# Substitutions in a minibinder against a polyketide synthase thioesterase domain-containing protein

The target is a polyketide synthase thioesterase domain-containing protein from Streptomycetaceae.

Target sequence: MVNEGNGAPRDVVAFPGAGAFGGEFRALRGALPSGARLAALQYPGRAAAPPGPTSFEDLVTACAARICDRPGPPCVLLGHSFGAFVAYATASALQAAGTGVAALVVVGADAPDRVRPPVEAARSREATRAYLGGIGDDVLGQVPDDEWREIVVDTAWWDLVLLTAFPGPARVRLRCPVLAVRGRDDPITADDRMSAWAGTTVGGFASASLPGGHTDVLSSPEFLTRVSPLVTRSVVGTTGTTGATDAPGPAAEGPAPG

Starting binder sequence: MTFRELVRELLEAFDDAQDRYFRSGNEDLFADFVRDFRDEAIALLRRAGVKNKKAYEILDADPDDFADVFDVEDRLKEVVRELAKDRR

A model of the two together, with the target as the first chain:
């Protein structure tokens, strides 16, 4: 009877957004249970000038390799914005290689069959800078040092170039559950396009539109509450709602039971 | 070595140390992660001929003062800001 359904907490592999180095996951890290770890991936070739010949496919291969050699139970993959597409493609690659994925969490990114390639934003460094300034919660404005800000812009530019080559939905659907979250004030996502993430999995799907913008939704209590059960592997908290998709619009719930 | 090349090498040192820690599956190795990053970052600054004593002081930290990976990342950012002061 003792917590047999509650094994050791799962580790999280977090996939940063365009130009980000993982700091957006700080609140999530602080909310994880004891024993859980979070790795915020650093994509290869970051900060390089000039950029190397990295394809989206090579990026995914590198990310999958970092995860498939890890001992222990399957990880939760969690991707923000650009990182949501990298996390999704990585989950698909791991599944094809026979490596388990506990869940995929995607934040601030339209579904793979609804995303528009960011061709205009990726056209130049200056177009990327304008894009970053326009997505709300001002990623650039929270970077006080001019030199670090330029590193962020250059990094984001290459990330967006890679995203223009994103191949869209994989032919084989995921077996793991998918949780799709957007900030209610995020200017670049929409509820219907987020709900379309349901088509990526046969393992169960939920979506939510939560308080916050494109990035600061990651720090909201509502987000942290929804992620916690995926990390704790709680069976009691999830019985009776298998594979259910939330109705359109966010559930007006308090913190989920642990 | 240019400023941007040094920043890239520092980011790679952080990522490599974090990856070893993550792949170990062992949370008890967090202090080893901090030491691995610190030691490689200091070696990088020496190879780059950095003379800024403050940059080395920022890196020379007790692993027990760090709570998580983001404290280590904050230290990296602090070093980068300090090194930026040496540019023209």
């Amino acid at each position: 009877m003792v917590n047999e359904g509650n094994g050791a907490p799962r580790d999280v592999v977090a996939f940063p957004g365009a130009g980000a180095f993982g700091g957006e996951f700080r609140a999530l890290r602080g909310a994880l249970p004891s024993g859980a770890r979070l790795a915020a991936l650093q994509y290869p070739g970051r900060a390089a000038a000039p950029p190397g010949p990295t394809s989206f496919e090579d990026l995914v291969t590198a990310c999958a390799a970092r995860i498939c050699d890890r001992p222990g139970p399957p990880c939760v993959l969690l991707g923000h914005s650009f990182g949501a597409f990298v996390a999704y493609a990585t989950a698909s690659a791991l599944q094809a290689a026979g490596t388990g994925v506990a869940a995929l969490v995607v934040v601030g990114a339209d579904a793979p069959d609804r995303v528009r390639p960011p061709v205009e934003a990726a056209r130049s460094r200056e177009a990327t800078r304008a894009y970053l300034g326009g997505i709300g919660d001002d990623v650039l404005g929270q970077v006080p040092d001019d030199e670090w800000r330029e590193i962020v812009v250059d990094t984001a530019w290459w990330d967006l170039v890679l995203l223009t080559a994103f191949p869209g939905p994989a032919r084989v659907r995921l077996r793991c559950p998918v949780l799709a979250v957007r900030g209610r004030d995020d200017p670049i996502t929409a509820d219907d396009r987020m709900s379309a993430w349901a088509g990526t999995t046969v393992g169960g799907f939920a979506s939510a539109s939560l308080p916050g913008g494109h990035t600061d939704v990651l720090s909201s209590p509502e987000f942290l509450t929804r992620v916690s059960p995926l990390v704790t592997r709680s069976v009691v908290g999830t019985t009776g709602t298998t594979g259910a998709t939330d109705a359109p619009g966010p559930a007006a719930e308090g913190p989920a039971p642990g | 070595m240019t400023f941007r090349e040094l920043v890239r090498e520092l980011l790679e040192a952080f990522d490599d140390a974090q990856d070893r820690y993550f792949r170990s599956g062992n949370e008890d190795l967090f202090a080893d992660f901090v030491r691995d990053f610190r030691d490689e970052a200091i070696a990088l600054l020496r190879r780059a001929g950095v003379k800024n004593k403050k940059a080395y002081e920022i890196l020379d930290a007790d692993p027990d003062d760090f709570a998580d990976v983001f404290d280590v990342e904050d230290r990296l950012k602090e070093v980068v800001r300090e090194l930026a002061k040496d540019r023209r």

All structures and binding outcomes described here come from computation rather than experiment.

## 1. p.Asn26Asp and p.Glu73Val

Binder Asn26, in a loop, grazes target Arg37, while Glu73 in helix 4 lies at the edge of target Phe21, Gly22 and Gly23. Predicted affinity after the two substitutions is essentially unchanged. Asp26 remains peripheral and Val73 makes no consistent contact, suggesting that little is at stake at either position. The starting design remains the current lead.

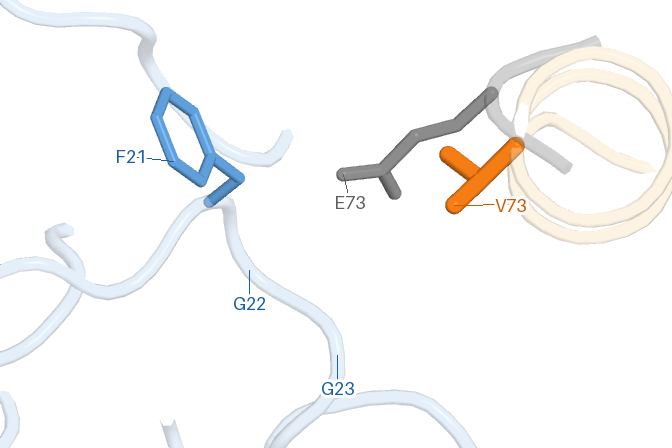
Close-up of p.Glu73Val near target Phe21, Gly22 and Gly23, with the old side chain gray, the new one orange and target residues blue. Here and below, any dashes link polar atoms that lie close in one sampled model; the text follows the consensus of the predictions, so the two can differ.

## 2. p.Glu27Tyr and p.Lys77Arg

Binder Glu27 in helix 2 rests against target Arg37, and Lys77 in helix 4 against target Trp148. This candidate is predicted to bind less tightly than the current lead and is dropped. Tyr27 adds hydrogen bonds to target Asp11 and the Gly35 backbone, and Arg77 still meets Trp148. Removing a negative charge beside Arg37 may be costly, but the two effects cannot be separated.

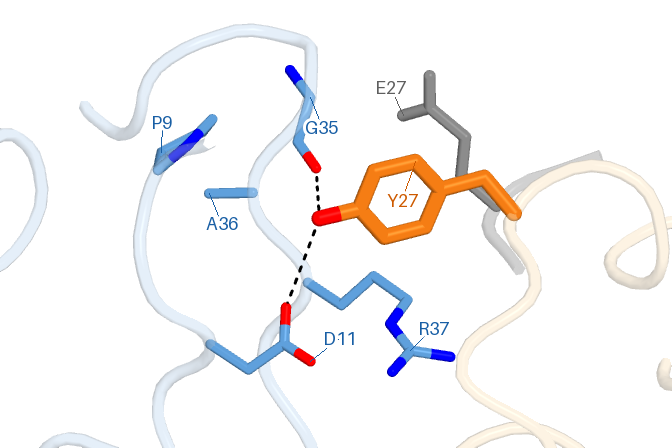
Close-up of p.Glu27Tyr with target Asp11, Gly35 and Arg37.

## 3. p.Phe22Pro

Phe22 in binder helix 1 contacts target Asp11, Val13, Ala39, Arg70 and Cys75, and its backbone hydrogen-bonds to Arg37. The substitution greatly hurts predicted binding and is rejected. No reliable bound arrangement emerges. Proline removes a large aromatic surface and cannot donate a backbone hydrogen bond, so it probably damages both the packing and the helix.

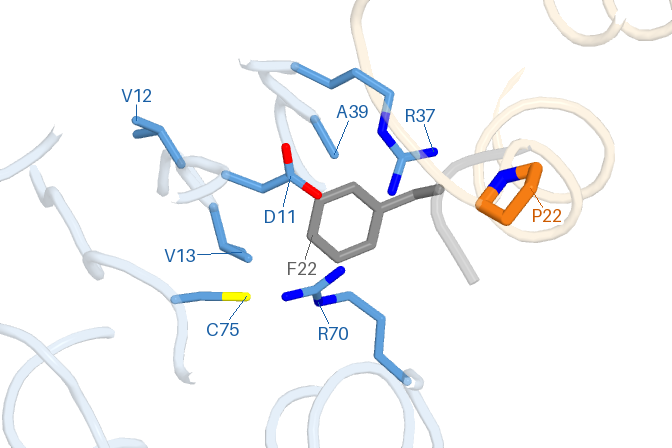
Close-up of p.Phe22Pro, laid onto the earlier design's pose, with target Val13, Arg37, Ala39 and Arg70.

## 4. p.Phe70Asp

Phe70 in binder helix 4 lies against target Gly22, Gly23, Phe25, Arg26, Arg29 and Leu38. The substitution is predicted to benefit binding, and this candidate becomes the current lead. Asp70 touches only the two arginines, forming a salt bridge with Arg29. At this positively charged patch, a complementary charge appears to be worth more than broad aromatic contact.

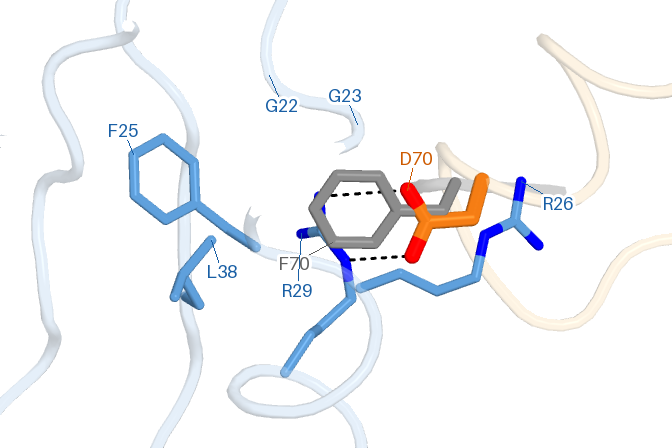
Close-up of p.Phe70Asp with target Phe25, Arg26, Arg29 and Leu38.

## 5. p.Phe3Arg and p.Glu12Gln

In binder helix 1, Phe3 contacts target Asp145 and Glu147, and Glu12 contacts target Ala47. With both substitutions, the binder is expected to bind much like the current lead, which stays in place. Arg3 forms salt bridges with both acidic residues, and Gln12 retains Ala47. The new ion pairs may only repay the cost of displacing water from the charged groups.

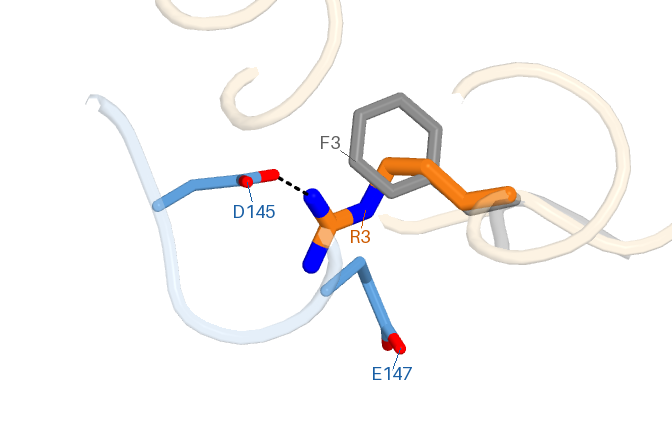
Close-up of p.Phe3Arg with target Asp145 and Glu147.

## 6. p.Ser24Gly

Ser24, at the end of binder helix 1, only brushes target Pro71. Predicted affinity falls sharply with glycine, and the candidate is discarded. Gly24 has no stable target contact, while nearby binder Phe22 loses target Leu41 and Arg66, although other contacts form. Glycine may loosen the helix end that positions Phe22.

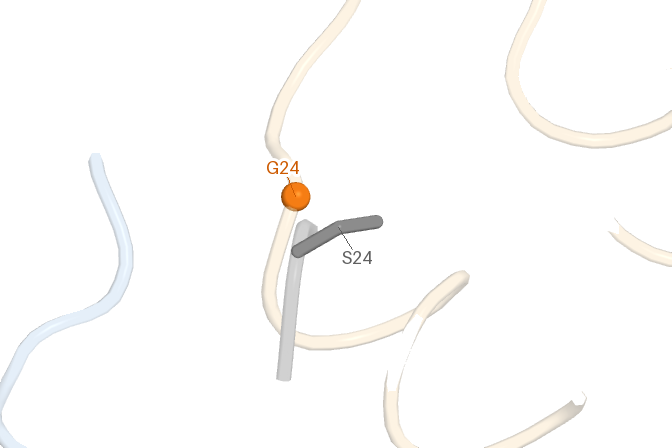
Close-up of p.Ser24Gly, with no target residue near enough to be drawn.

## 7. p.Lys77Leu

In the current lead, binder Lys77 hydrogen-bonds to the backbone of target Gln142 and lies along Pro144 and Trp148. Modelled affinity after the substitution is greatly reduced, so lysine stays. Leu77 keeps only Trp148, and the binder shifts on the target. Lysine probably suits this site by combining a hydrocarbon stem with a hydrogen-bonding tip, which leucine lacks.

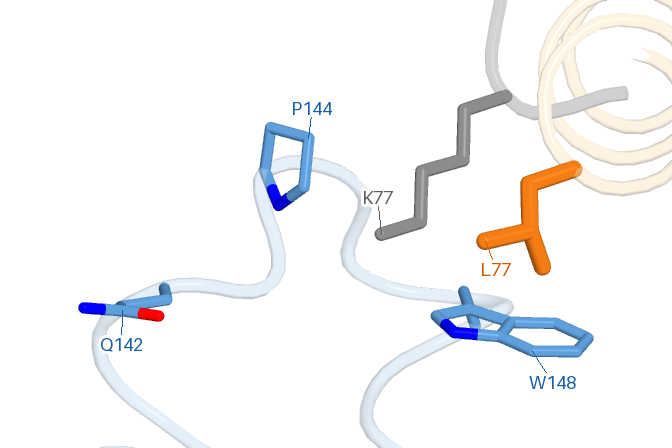
Close-up of p.Lys77Leu with target Gln142, Pro144 and Trp148.

## 8. p.Asp15Pro and p.Arg87Lys

In the current lead, Asp15 in helix 1 touches target Phe21, while Arg87 in helix 4 has no persistent contact. The candidate is predicted to bind about as tightly and is not adopted. Pro15 contacts target Phe21, Gln42 and Arg46, and Lys87 forms a salt bridge with target Asp145. These gains may be offset by helix strain from proline and by contacts lost at binder Arg4 and Arg8.

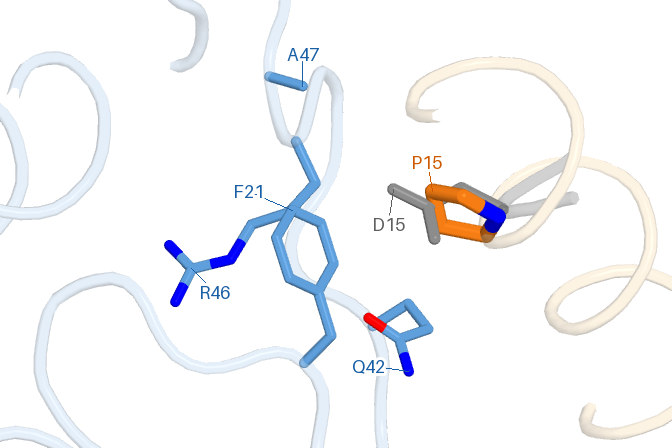
Close-up of p.Asp15Pro with target Phe21, Gln42 and Arg46.

## 9. p.Arg8Gln

Arg8 in binder helix 1 hydrogen-bonds to the backbone of target Ala47 and contacts Ala47, Ala48, Ala49 and Ile151. The substitution hurts predicted binding and is not kept. Gln8 reaches only target Gly45 and Ala48, and the binder repositions. Arginine's length and guanidinium group probably let it grip the alanine-rich loop while also reaching Ile151.

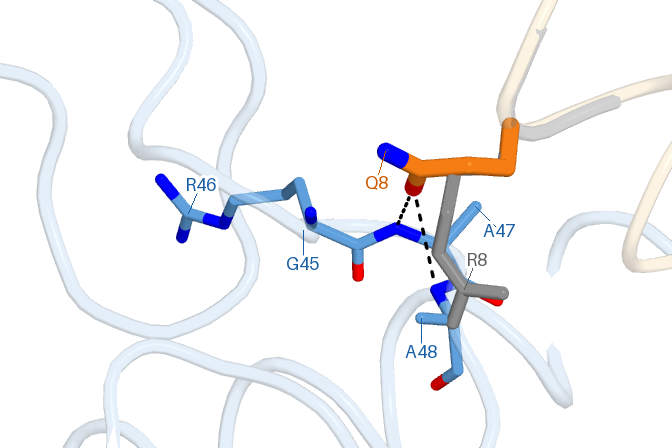
Close-up of p.Arg8Gln with target Gly45, Ala47 and Ala48, the old binder laid onto the new pose.

## 10. p.Arg4Phe and p.Glu12Tyr

Arg4 in binder helix 1 forms a salt bridge with target Glu147 and touches Glu150 and Ile151, while binder Glu12 meets Ala47. The pair is predicted to be highly detrimental to binding and is rejected. Phe4 retains only Ile151, Tyr12 skims target residues Tyr43 to Ala47, and the pose changes. Losing a positive charge beside an acidic helix is a plausible cause, though Tyr12 may contribute.

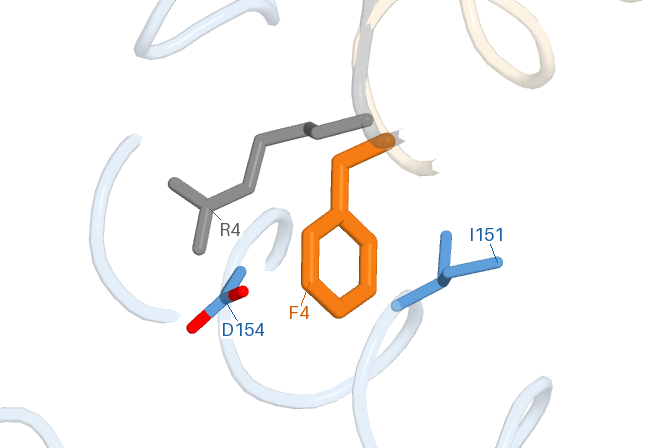
Close-up of p.Arg4Phe with target Ile151 and Asp154, the old binder laid onto the new pose.

## 11. p.Phe3Arg and p.Asp19Leu

Binder Phe3 lies against target Asp145 and Glu147, and Asp19 in helix 1 forms a salt bridge with target Arg66. With these substitutions, predicted binding ends up level with the current lead, which is retained. Arg3 again pairs with both acids, while Leu19 touches Arg66 without a salt bridge. Both effects may be small, or they may cancel.

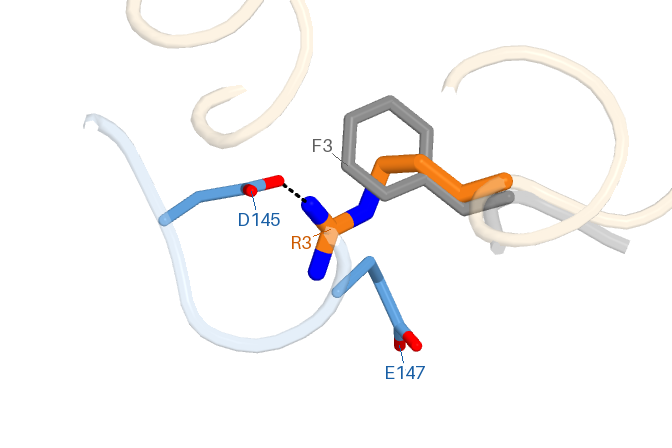
Close-up of p.Phe3Arg with target Asp145 and Glu147.

## 12. p.Arg87Val

Arg87, near the binder's C-terminus, makes no lasting target contact in the current lead. Computed affinity falls steeply with valine, and arginine is kept. Val87 also makes none, yet distant backbone hydrogen bonds from binder Phe22 and Gly25 to the target disappear. The local contacts do not explain this result.

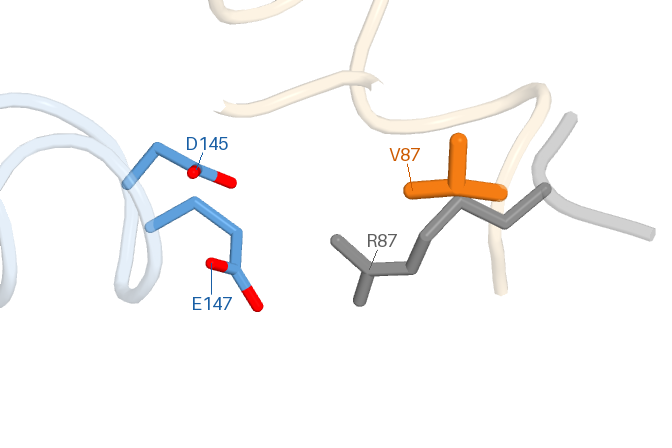
Close-up of p.Arg87Val with target Asp145 and Glu147.

## 13. p.Asp74Thr and p.Arg81Gln

In binder helix 4, Asp74 forms a salt bridge with target Arg26, and Arg81 rests on target Pro144. Predicted affinity after both substitutions is much reduced, and neither is carried forward. Thr74 offers Arg26 only a hydrogen bond, and Gln81 scarcely reaches Pro144. Either the lost ion pair or the weaker packing could be responsible.

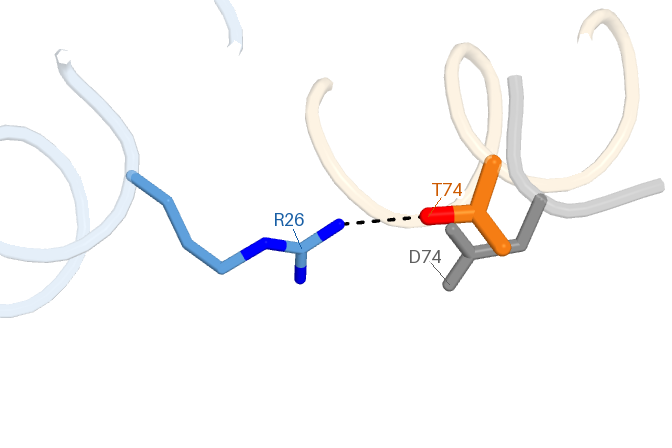
Close-up of p.Asp74Thr with target Arg26.

## 14. p.Arg8Lys and p.Ala84Leu

Binder Arg8 spans target Ala47 to Ala49 and Ile151, while Ala84 in helix 4 grazes target Asp145. This candidate is predicted to bind far less tightly than the current lead and is dropped. Lys8 touches only Ala48, Leu84 presses against Asp145, and the binder moves. Like glutamine, lysine misses the Ala47 hydrogen bond, suggesting that charge alone cannot replace arginine, although the bulk of Leu84 may also matter.

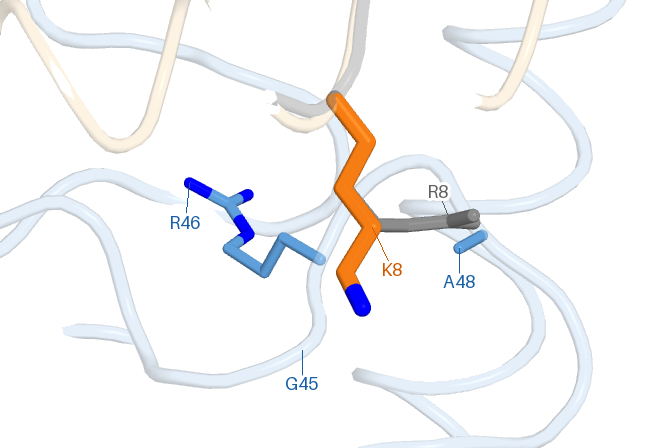
Close-up of p.Arg8Lys with target Gly45, Arg46 and Ala48, the old binder laid onto the new pose.

## 15. p.Arg81Asp and p.Ala84Glu

Binder Arg81 contacts target Pro144, and Ala84 sits just beside target Asp145. Together the substitutions severely hurt predicted binding and are rejected. Asp81 makes only marginal contact with Pro144, Glu84 skims target Asp145, Glu147 and Trp148, and the pose shifts. Adding two carboxylates near an already acidic surface probably causes repulsion.

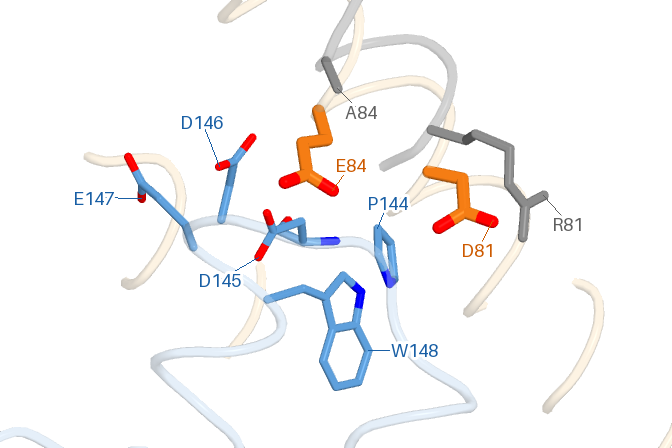
Close-up of p.Arg81Asp and p.Ala84Glu with target Pro144, Asp145, Glu147 and Trp148.

## 16. p.Asp15Leu and p.Ala17Phe

In binder helix 1, Asp15 touches target Phe21, and Ala17 has no regular target contact. The pair is predicted to benefit binding, and this candidate becomes the current lead. Leu15 contacts target Phe21, Gln42 and Arg46, binder Leu11 gains Phe21, and Phe17 stays clear of the target. Leucine may supply the nonpolar contact seen with proline without straining the helix, but an indirect effect of Phe17 cannot be excluded.

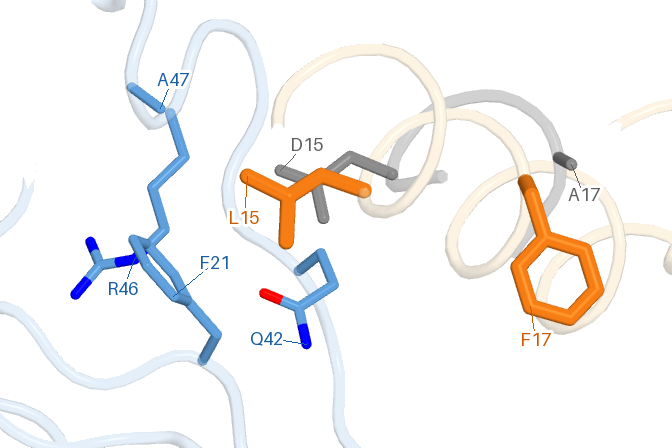
Close-up of p.Asp15Leu and p.Ala17Phe with target Phe21, Gln42 and Arg46.

## The final design and what the predictions favor

The best design carries p.Asp15Leu, p.Ala17Phe and p.Phe70Asp. Its interface is confidently modelled, and it is predicted to bind far better than the starting design.

Final binder sequence: MTFRELVRELLEAFLDFQDRYFRSGNEDLFADFVRDFRDEAIALLRRAGVKNKKAYEILDADPDDFADVDDVEDRLKEVVRELAKDRR

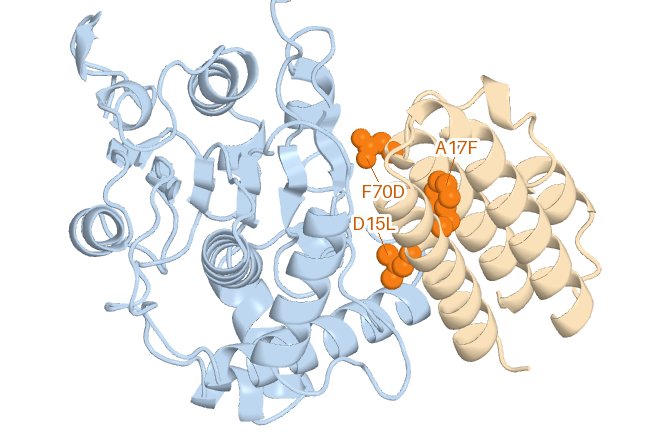
The final complex, with the target pale blue, the binder pale orange and side chains that differ from the start shown as orange spheres.

Binder helices 1 and 4 carry most of the interface. The predictions favor nonpolar packing from binder Val7, Leu11, Leu15 and Val80 across target Phe21, Trp148 and Ile151, with Phe22 against target Val13, Ala39 and Leu41. Only positions 15 and 22 among these are varied, and Leu15 is tested only alongside Phe17.

Around this packing, the predictions favor matched charges. Binder Asp70 faces target Arg29, with less direct support for Asp74 facing Arg26 and Arg4 facing Glu147 and Asp154. Long side chains that reach the target backbone are also preferred, namely Arg8 at Ala47 and Lys77 at Gln142. Extra salt bridges from position 3 bring no evident gain.

The predictions argue against proline at binder position 22, glycine at 24, valine at 87, shorter side chains at 8 and 77, and a pair of acidic residues at 81 and 84.